The binder covers a surface of the target made of a partly hydrophobic helix face, an acidic pocket and a proline-bearing loop. That target is a two-component sensor kinase/response regulator hybrid from Zetaproteobacteria, possibly just one domain of it.

Target sequence: MRGNMSHKSKKLLLVDDDQTVLKLMTEVLTDFGHCVTSVPSARHALNHFTSAGQAFDLLITDICMPGMNGVELIKAVRAHNGTLPIIAISGFSEPEDQNEIAHYDARMLTKPVDFQTLKQTIDAL

The starting minibinder, 89 residues long: PPNLPPGEREREREREKKRKKELERELTIPMFMEYMSEKAYNDTLDRLELGEHGSEEGVAEDIALLPTLAAILEILAKLIEAVMPKYNQ

Predicted complex (target, then binder):
């Protein structure tokens, strides 16, 4: 007999250079029931993929970041992992980025992030 | 933009990035509060076994008021910490 089925907890890597957004989104994603590792830059994110660390179930990254931006991060991740789900988060509606993000098999959501939409997007993965 | 001096072009690009990030933060905060506050209310109802179908309207709301407020205050504390990371002294 099946009881209350909960959504599977995922290991998330969250990347955003804005510390306020990073903290607030971490709280929301934790409330969704996930385990969140949050980092403030694309370089920190890549260190998690190259060290003896982490098998993540989902990468969530901001696009506009100083230094290596989110598109460059996605390209670097895809060079070694073609199947990892990726959600790119865009501010200010950057339409040309949408085509490039889709080319690398990633989904784009726009800021401000609708948290119900984010939850549904994650749950459908 | 037009032919700005090299230093001015870099400064203009930096100002736009900062403005964009400030706007993104300003838009994220109210969405966070709305989501977490509604979640706190619904979780309080569930925890107290006061689902809307199992209680008369208004009674469940009255009974859940104080615990919901307490949960919202914790959410506000988290928001304050997120907004004021440079003033933790």
């Amino acid at each position: 007999m099946r009881g209350n089925m909960s959504h599977k907890s995922k290991k998330l890597l969250l990347v955003d250079d804005d510390q306020t957004v990073l903290k607030l989104m971490t709280e929301v994603l934790t409330d969704f029931g996930h385990c969140v590792t949050s980092v403030p830059s694309a370089r920190h994110a890549l260190n998690h993929f190259t060290s003896a660390g982490q098998a993540f179930d989902l990468l969530i990254t901001d696009i506009c970041m100083p230094g290596m931006n989110g598109v460059e991060l996605i390209k670097a991740v895809r060079a070694h992992n073609g199947t990892l789900p990726i959600i790119a988060i865009s501010g200010f509606s950057e339409p040309e980025d949408q085509n490039e993000i889709a080319h690398y098999d990633a989904r784009m959501l726009t800021k401000p992030v609708d948290f119900q939409t984010l939850k549904q997007t994650i749950d459908a993965l | 933009p037009p032919n700005l001096p090299p230093g001015e072009r870099e400064r203009e690009r930096e100002r736009e990035k900062k403005r964009k990030k400030e706007l993104e933060r300003e838009l994220t905060i109210p969405m966070f509060m709305e989501y977490m506050s509604e979640k706190a209310y619904n979780d309080t109802l569930d925890r107290l076994e006061l689902g809307e179908h199992g209680s008369e309207e208004g009674v469940a709301e009255d009974i859940a008021l104080l615990p919901t407020l307490a949960a919202i205050l914790e959410i506000l504390a988290k928001l304050i910490e997120a907004v004021m990371p440079k003033y933790n002294q």

All structures and changes in binding here are computed rather than measured. Each mutant is compared with the parent sequence, the best design so far, and substitutions are always in the binder.

Problem: Leucine 27, in the first helix, rests against target Pro112. What does changing leucine 27 to tyrosine do?

Solution: The mutant is expected to bind about equally well, so the parent sequence stays. Tyr27 still meets Pro112, and its ring apparently adds little. Binder Glu24 also comes near the like-charged target Asp16.

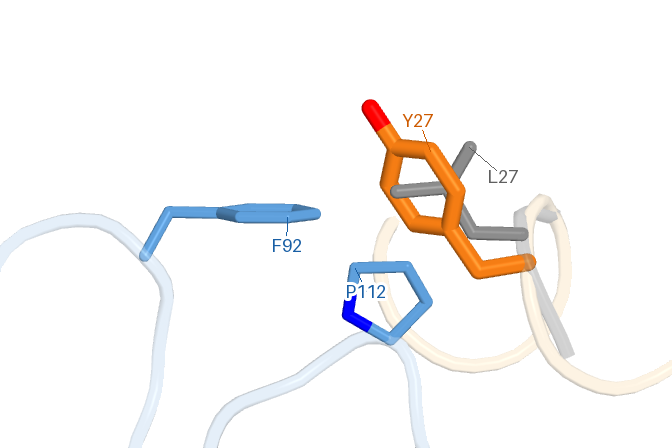
Leucine 27 to tyrosine, with the old side chain gray, the new one orange, and target Phe92 and Pro112 blue. These views use one predicted model apiece and draw its polar contacts as dashes; some don't hold up in repeat predictions, and the text doesn't count them.

Problem: Binder Glu24 forms a salt bridge with target Lys111, while binder Phe32 lies against target Leu24, Glu27 and Val28. What follows from glutamate 24 to leucine plus phenylalanine 32 to histidine?

Solution: A far weaker binder is expected, with no reliable placement on the target. Losing the charge pair or making the ring polar could each be responsible.

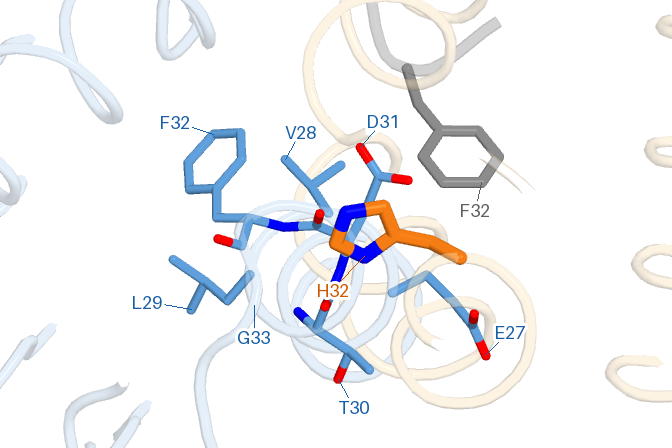
Phenylalanine 32 to histidine, overlaid on the parent pose, near target Glu27, Val28 and Asp31.

Problem: Binder Lys21 pairs with target Asp16, Asp17 and Asp62 and hydrogen-bonds to the backbone of target Cys64. How does lysine 21 to glutamine fare alongside phenylalanine 32 to leucine, facing the target helix?

Solution: This is expected to be a much weaker binder, and its pose is uncertain. Glutamine offers the acidic pocket no charge, and leucine fills less space than phenylalanine; either may matter.

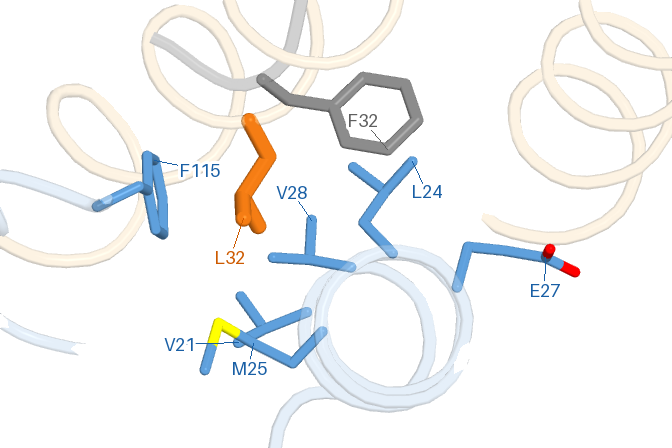
Phenylalanine 32 to leucine, with target Leu24, Glu27, Val28 and Phe115.

Problem: Binder Leu27 touches target Pro112, and Val83, in the binder's second helix, grazes target Thr20. What about leucine 27 to phenylalanine with valine 83 to glutamine?

Solution: Binding is expected to be far weaker, with no dependable pose. Since position 27 accepts tyrosine, suspicion falls on Gln83, though it is not tested alone.

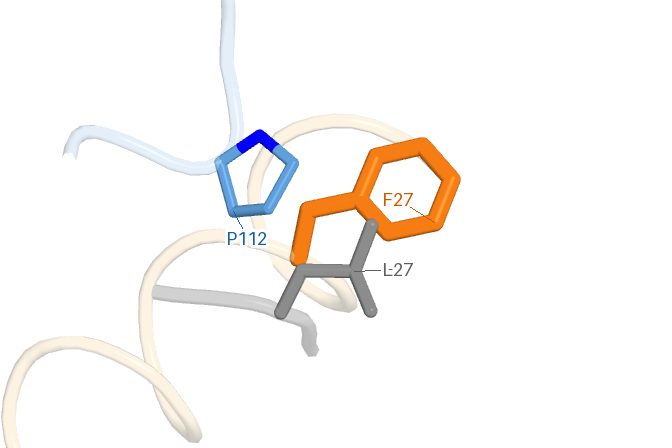
Leucine 27 to phenylalanine, beside target Pro112.

Problem: In the second helix, Ala82 nestles against target Lys23 and Leu24 and makes a backbone hydrogen bond to target Thr20. Does alanine 82 to serine matter?

Solution: It does: the mutant is expected to be a far weaker binder and cannot be placed confidently. A hydroxyl may be costly to bury in this snug spot.

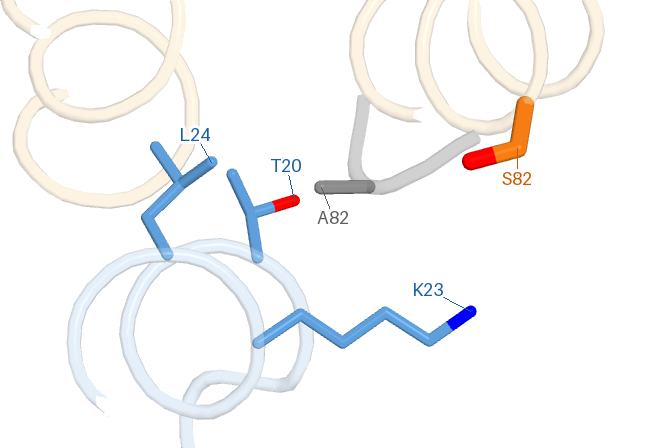
Alanine 82 to serine, overlaid on the parent pose, with target Thr20, Lys23 and Leu24.

Problem: Arg25, in the first helix, forms a salt bridge with target Asp18 and leans on target Thr20. What comes of arginine 25 to tryptophan?

Solution: Much weaker binding is expected, and no clear pose emerges. The likely cost is the lost charge pair, perhaps compounded by a bulky ring.

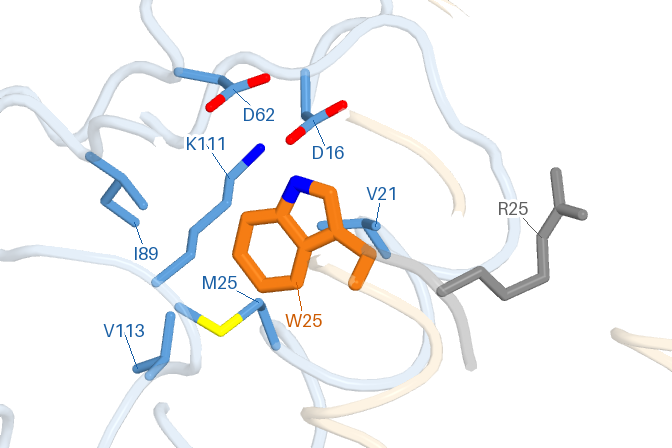
Arginine 25 to tryptophan, with target Asp16, Val21, Asp62 and Lys111.

Problem: Leu23, also in the first helix, has no lasting contact with the target. How does leucine 23 to alanine turn out?

Solution: Predicted binding is essentially unchanged, and the substitution is not kept. This side chain seems dispensable to the interface.

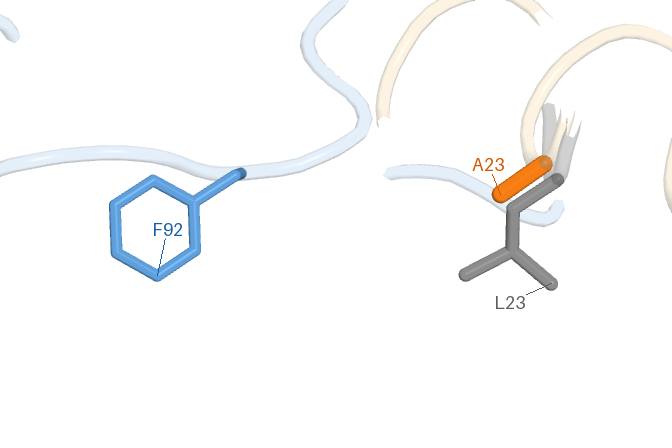
Leucine 23 to alanine, with target Phe92.

Problem: Binder Arg25 pairs with target Asp18, and binder Val83 brushes target Thr20. What if both shrink, arginine 25 to alanine and valine 83 to alanine?

Solution: The mutant is expected to be a weaker binder, with an unsettled pose. That again fits a need for positive charge at position 25, although Ala83 may contribute.

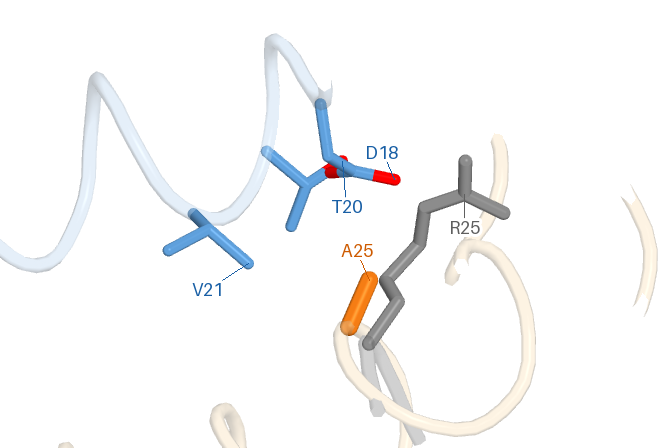
Arginine 25 to alanine, with target Asp18, Thr20 and Val21.

Problem: Binder Ile29 only skims target Leu24, which binder Phe32 also contacts. What results from isoleucine 29 to asparagine with phenylalanine 32 to tyrosine?

Solution: A far weaker binder is expected, without a trustworthy pose. Both substitutions bring polar groups to a hydrophobic patch, a plausible cause that cannot be pinned on either.

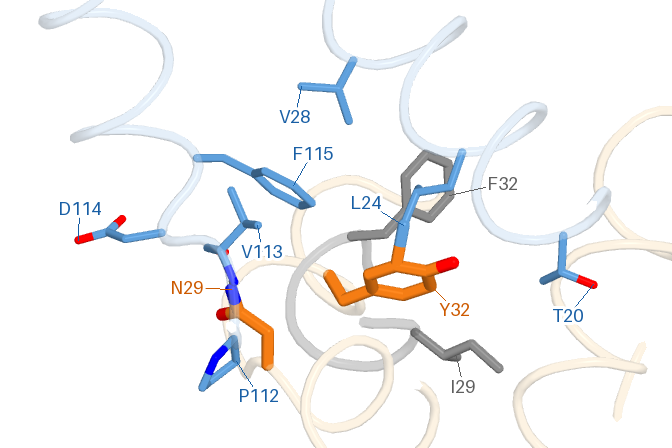
Phenylalanine 32 to tyrosine and isoleucine 29 to asparagine, with target Thr20, Leu24, Val28 and Phe115.

Problem: Ser37, in the first helix, has no steady target partner, while Leu79, in the second, touches target Leu24. What do serine 37 to alanine and leucine 79 to glutamine do?

Solution: This mutant is expected to be a stronger binder and becomes the parent sequence. Neither new residue holds onto the target, but the pose shifts. Binder Glu16 reaches target Phe92, binder Met84 meets target Pro112, and binder Tyr87 hydrogen-bonds to the backbone of target Lys111. Binder Lys21, Arg25 and Met31 let go of target Asp16, Thr20 and Val113, respectively. Alanine may steady the helix, or removing leucine may let the binder resettle; the two effects cannot be separated.

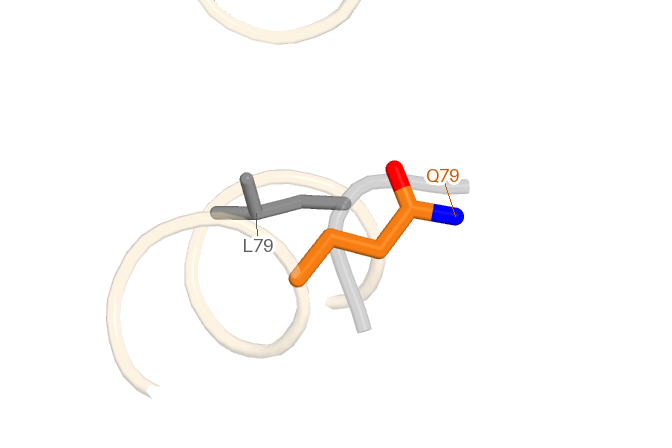
Leucine 79 to glutamine, with the earlier binder overlaid on the mutant's pose.

Problem: Pro30 sits within the first helix and makes no consistent target contact. What is the effect of proline 30 to leucine?

Solution: A far stronger binder is expected, and the substitution is carried forward. Leu30 has no steady partner either, but binder Arg25 and Ile29 now press on target Thr20, and binder Thr28 on target Val21. The recently gained contacts of binder Glu16 and Tyr87 lapse. Proline interrupts helical hydrogen bonding, so replacing it probably lets this stretch seat better.

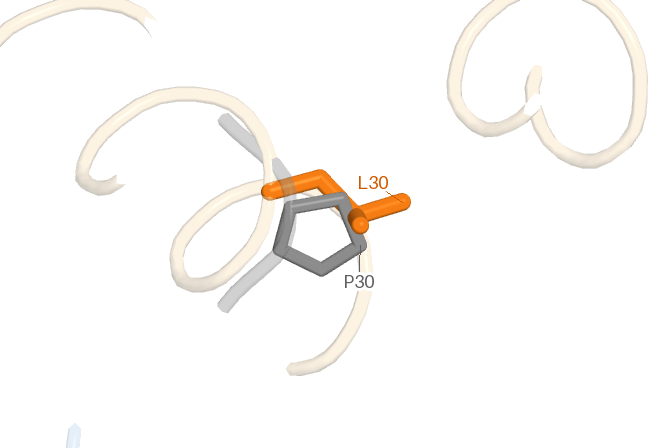
Proline 30 to leucine, with no target residue near enough to draw.

Problem: Binder Ile29 now contacts target Thr20 and Leu24. Does trimming isoleucine 29 to valine change anything?

Solution: Comparable binding is expected, and the parent sequence stands. Val29 loses Thr20 but keeps Leu24, suggesting that a smaller hydrophobic residue suffices.

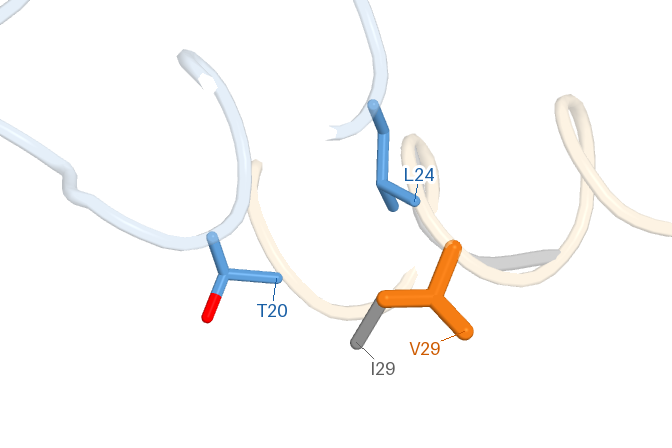
Isoleucine 29 to valine, with target Thr20 and Leu24.

Problem: Neither His53, in the binder's loop, nor Leu73, in its second helix, steadily touches the target. How do histidine 53 to serine and leucine 73 to isoleucine fare?

Solution: The mutant is expected to be a similar binder and is set aside. Both positions remain off the interface, which probably explains it.

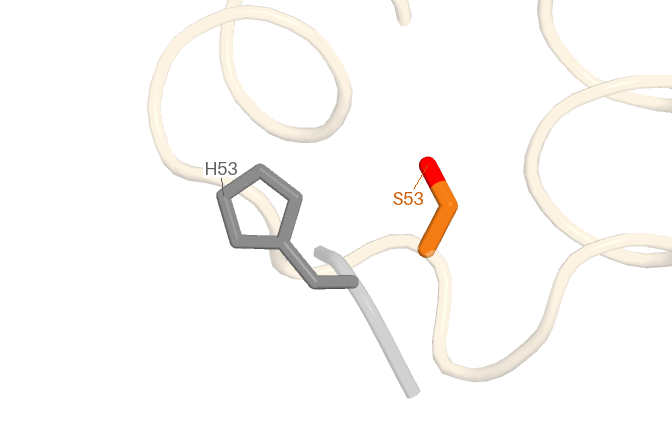
Histidine 53 to serine, with the earlier binder overlaid on the mutant's pose.

Problem: Ile63, in the second helix, lacks a regular target contact. What happens with isoleucine 63 to lysine?

Solution: Little change in binding is expected, so isoleucine stays. The added charge finds no lasting partner on the target.

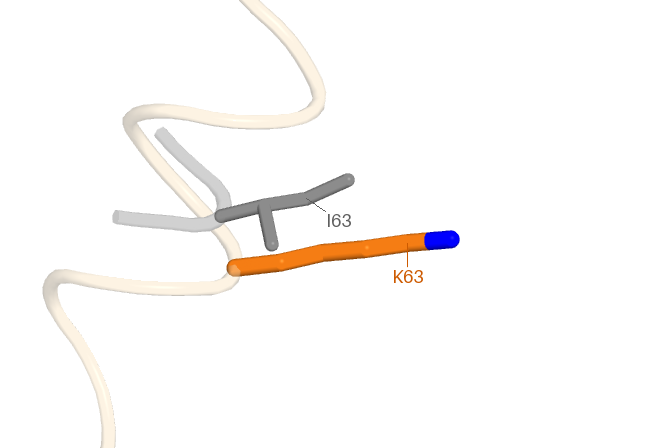
Isoleucine 63 to lysine, with no target residue in drawing range.

Problem: Binder Lys21 pairs with target Asp17 and Asp62, binder Phe32 lies on the target helix, and binder Glu49 pairs with target Arg2. What follows from lysine 21 to arginine, phenylalanine 32 to glutamate and glutamate 49 to proline?

Solution: Together they are expected to give a far weaker binder, whose position is unresolved. Arginine may fit the pocket poorly, glutamate brings charge to a hydrophobic patch, and proline may distort the first helix. Any could be responsible.

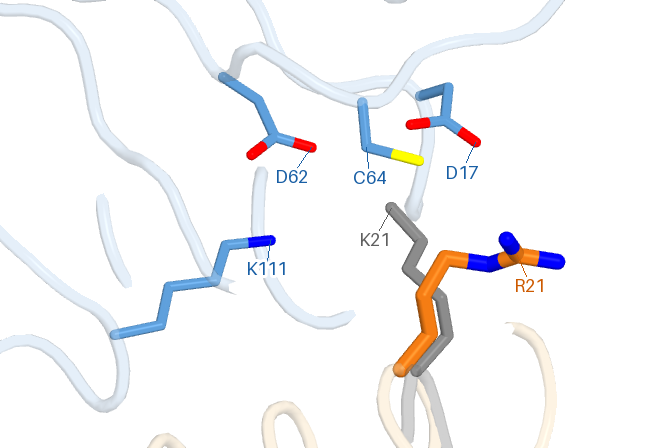
Lysine 21 to arginine, overlaid on the parent pose, with target Asp17, Asp62, Cys64 and Lys111.

Problem: Binder Arg25 engages target Asp18 and Thr20. What does arginine 25 to histidine do?

Solution: The mutant is expected to be a weaker binder. His25 still touches Thr20 but offers Asp18 only a hydrogen bond, and binder Lys21 loses target Asp62 and Cys64. A shorter, mostly neutral side chain apparently cannot replace the salt bridge.

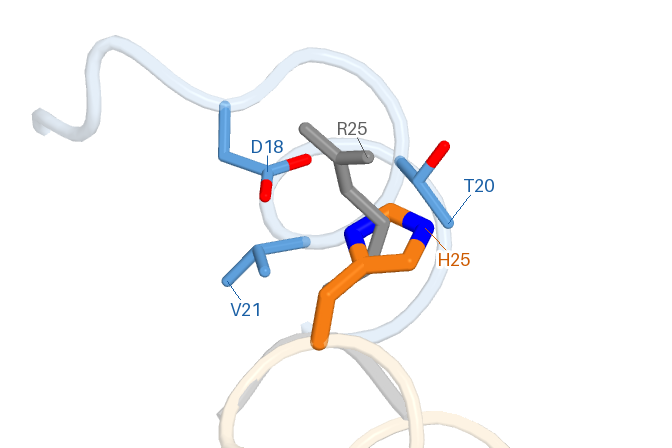
Arginine 25 to histidine, with target Asp18, Thr20 and Val21.

Problem: Binder Glu34 (first helix), His53 (loop) and Pro67 (second helix) all lack steady target contacts. What comes of glutamate 34 to lysine, histidine 53 to serine and proline 67 to alanine?

Solution: A stronger binder is expected, and all three are kept. None gains a steady contact, though binder Met31 now meets target Phe115, so the contacts explain little. Removing a helical proline may help, as may the charge reversal, but neither is isolated.

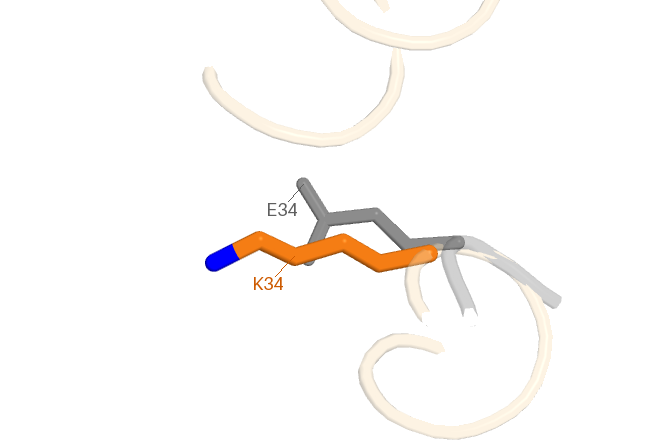
Glutamate 34 to lysine, with no target residue close enough to show.

The best design overall, expected to be a far stronger binder than the start, carries Leu30, Lys34, Ala37, Ser53, Ala67 and Gln79: PPNLPPGEREREREREKKRKKELERELTILMFMKYMAEKAYNDTLDRLELGESGSEEGVAEDIALLATLAAILEILAKQIEAVMPKYNQ

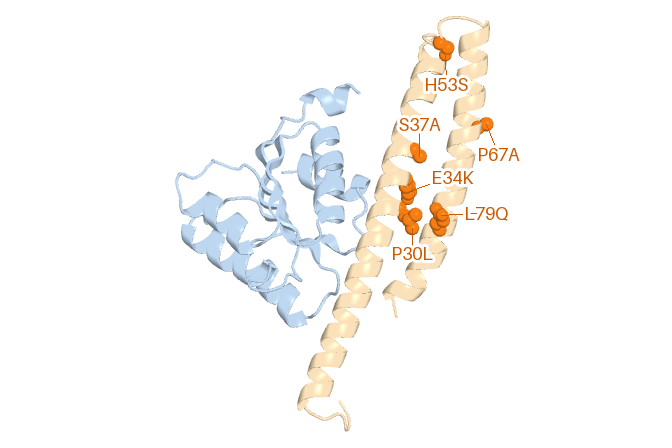
The final complex, with the target pale blue, the binder pale orange and side chains that differ from the start as orange spheres.

The predictions favor a binder whose first helix carries most of the interface. At the acidic pocket they favor positive charges: Lys21 for target Asp17 and Asp62, and Arg25 for target Asp18. Arginine has the firmer evidence, because its position is also tested alone. Binder Glu24 and Lys39 add salt bridges to target Lys111 and Asp31.

Against target Leu24, Val28 and Phe115, the models place hydrophobic binder residues: isoleucine or valine at 29, Met31, and the rings of Phe32 and Tyr35. Every mutant replacing binder Phe32 is predicted to bind far more weakly, though each carries other substitutions. Target Pro112 accepts leucine or tyrosine at binder position 27, while binder Met84 and Tyr87 cover the same loop from the second helix.

The predictions argue against removing the charge pairs at the heart of the interface, and against polar groups in close nonpolar contacts, as with serine at position 82 in the starting design. They favor keeping the main contact residues and improving the helices that present them, most clearly by replacing the proline at position 30.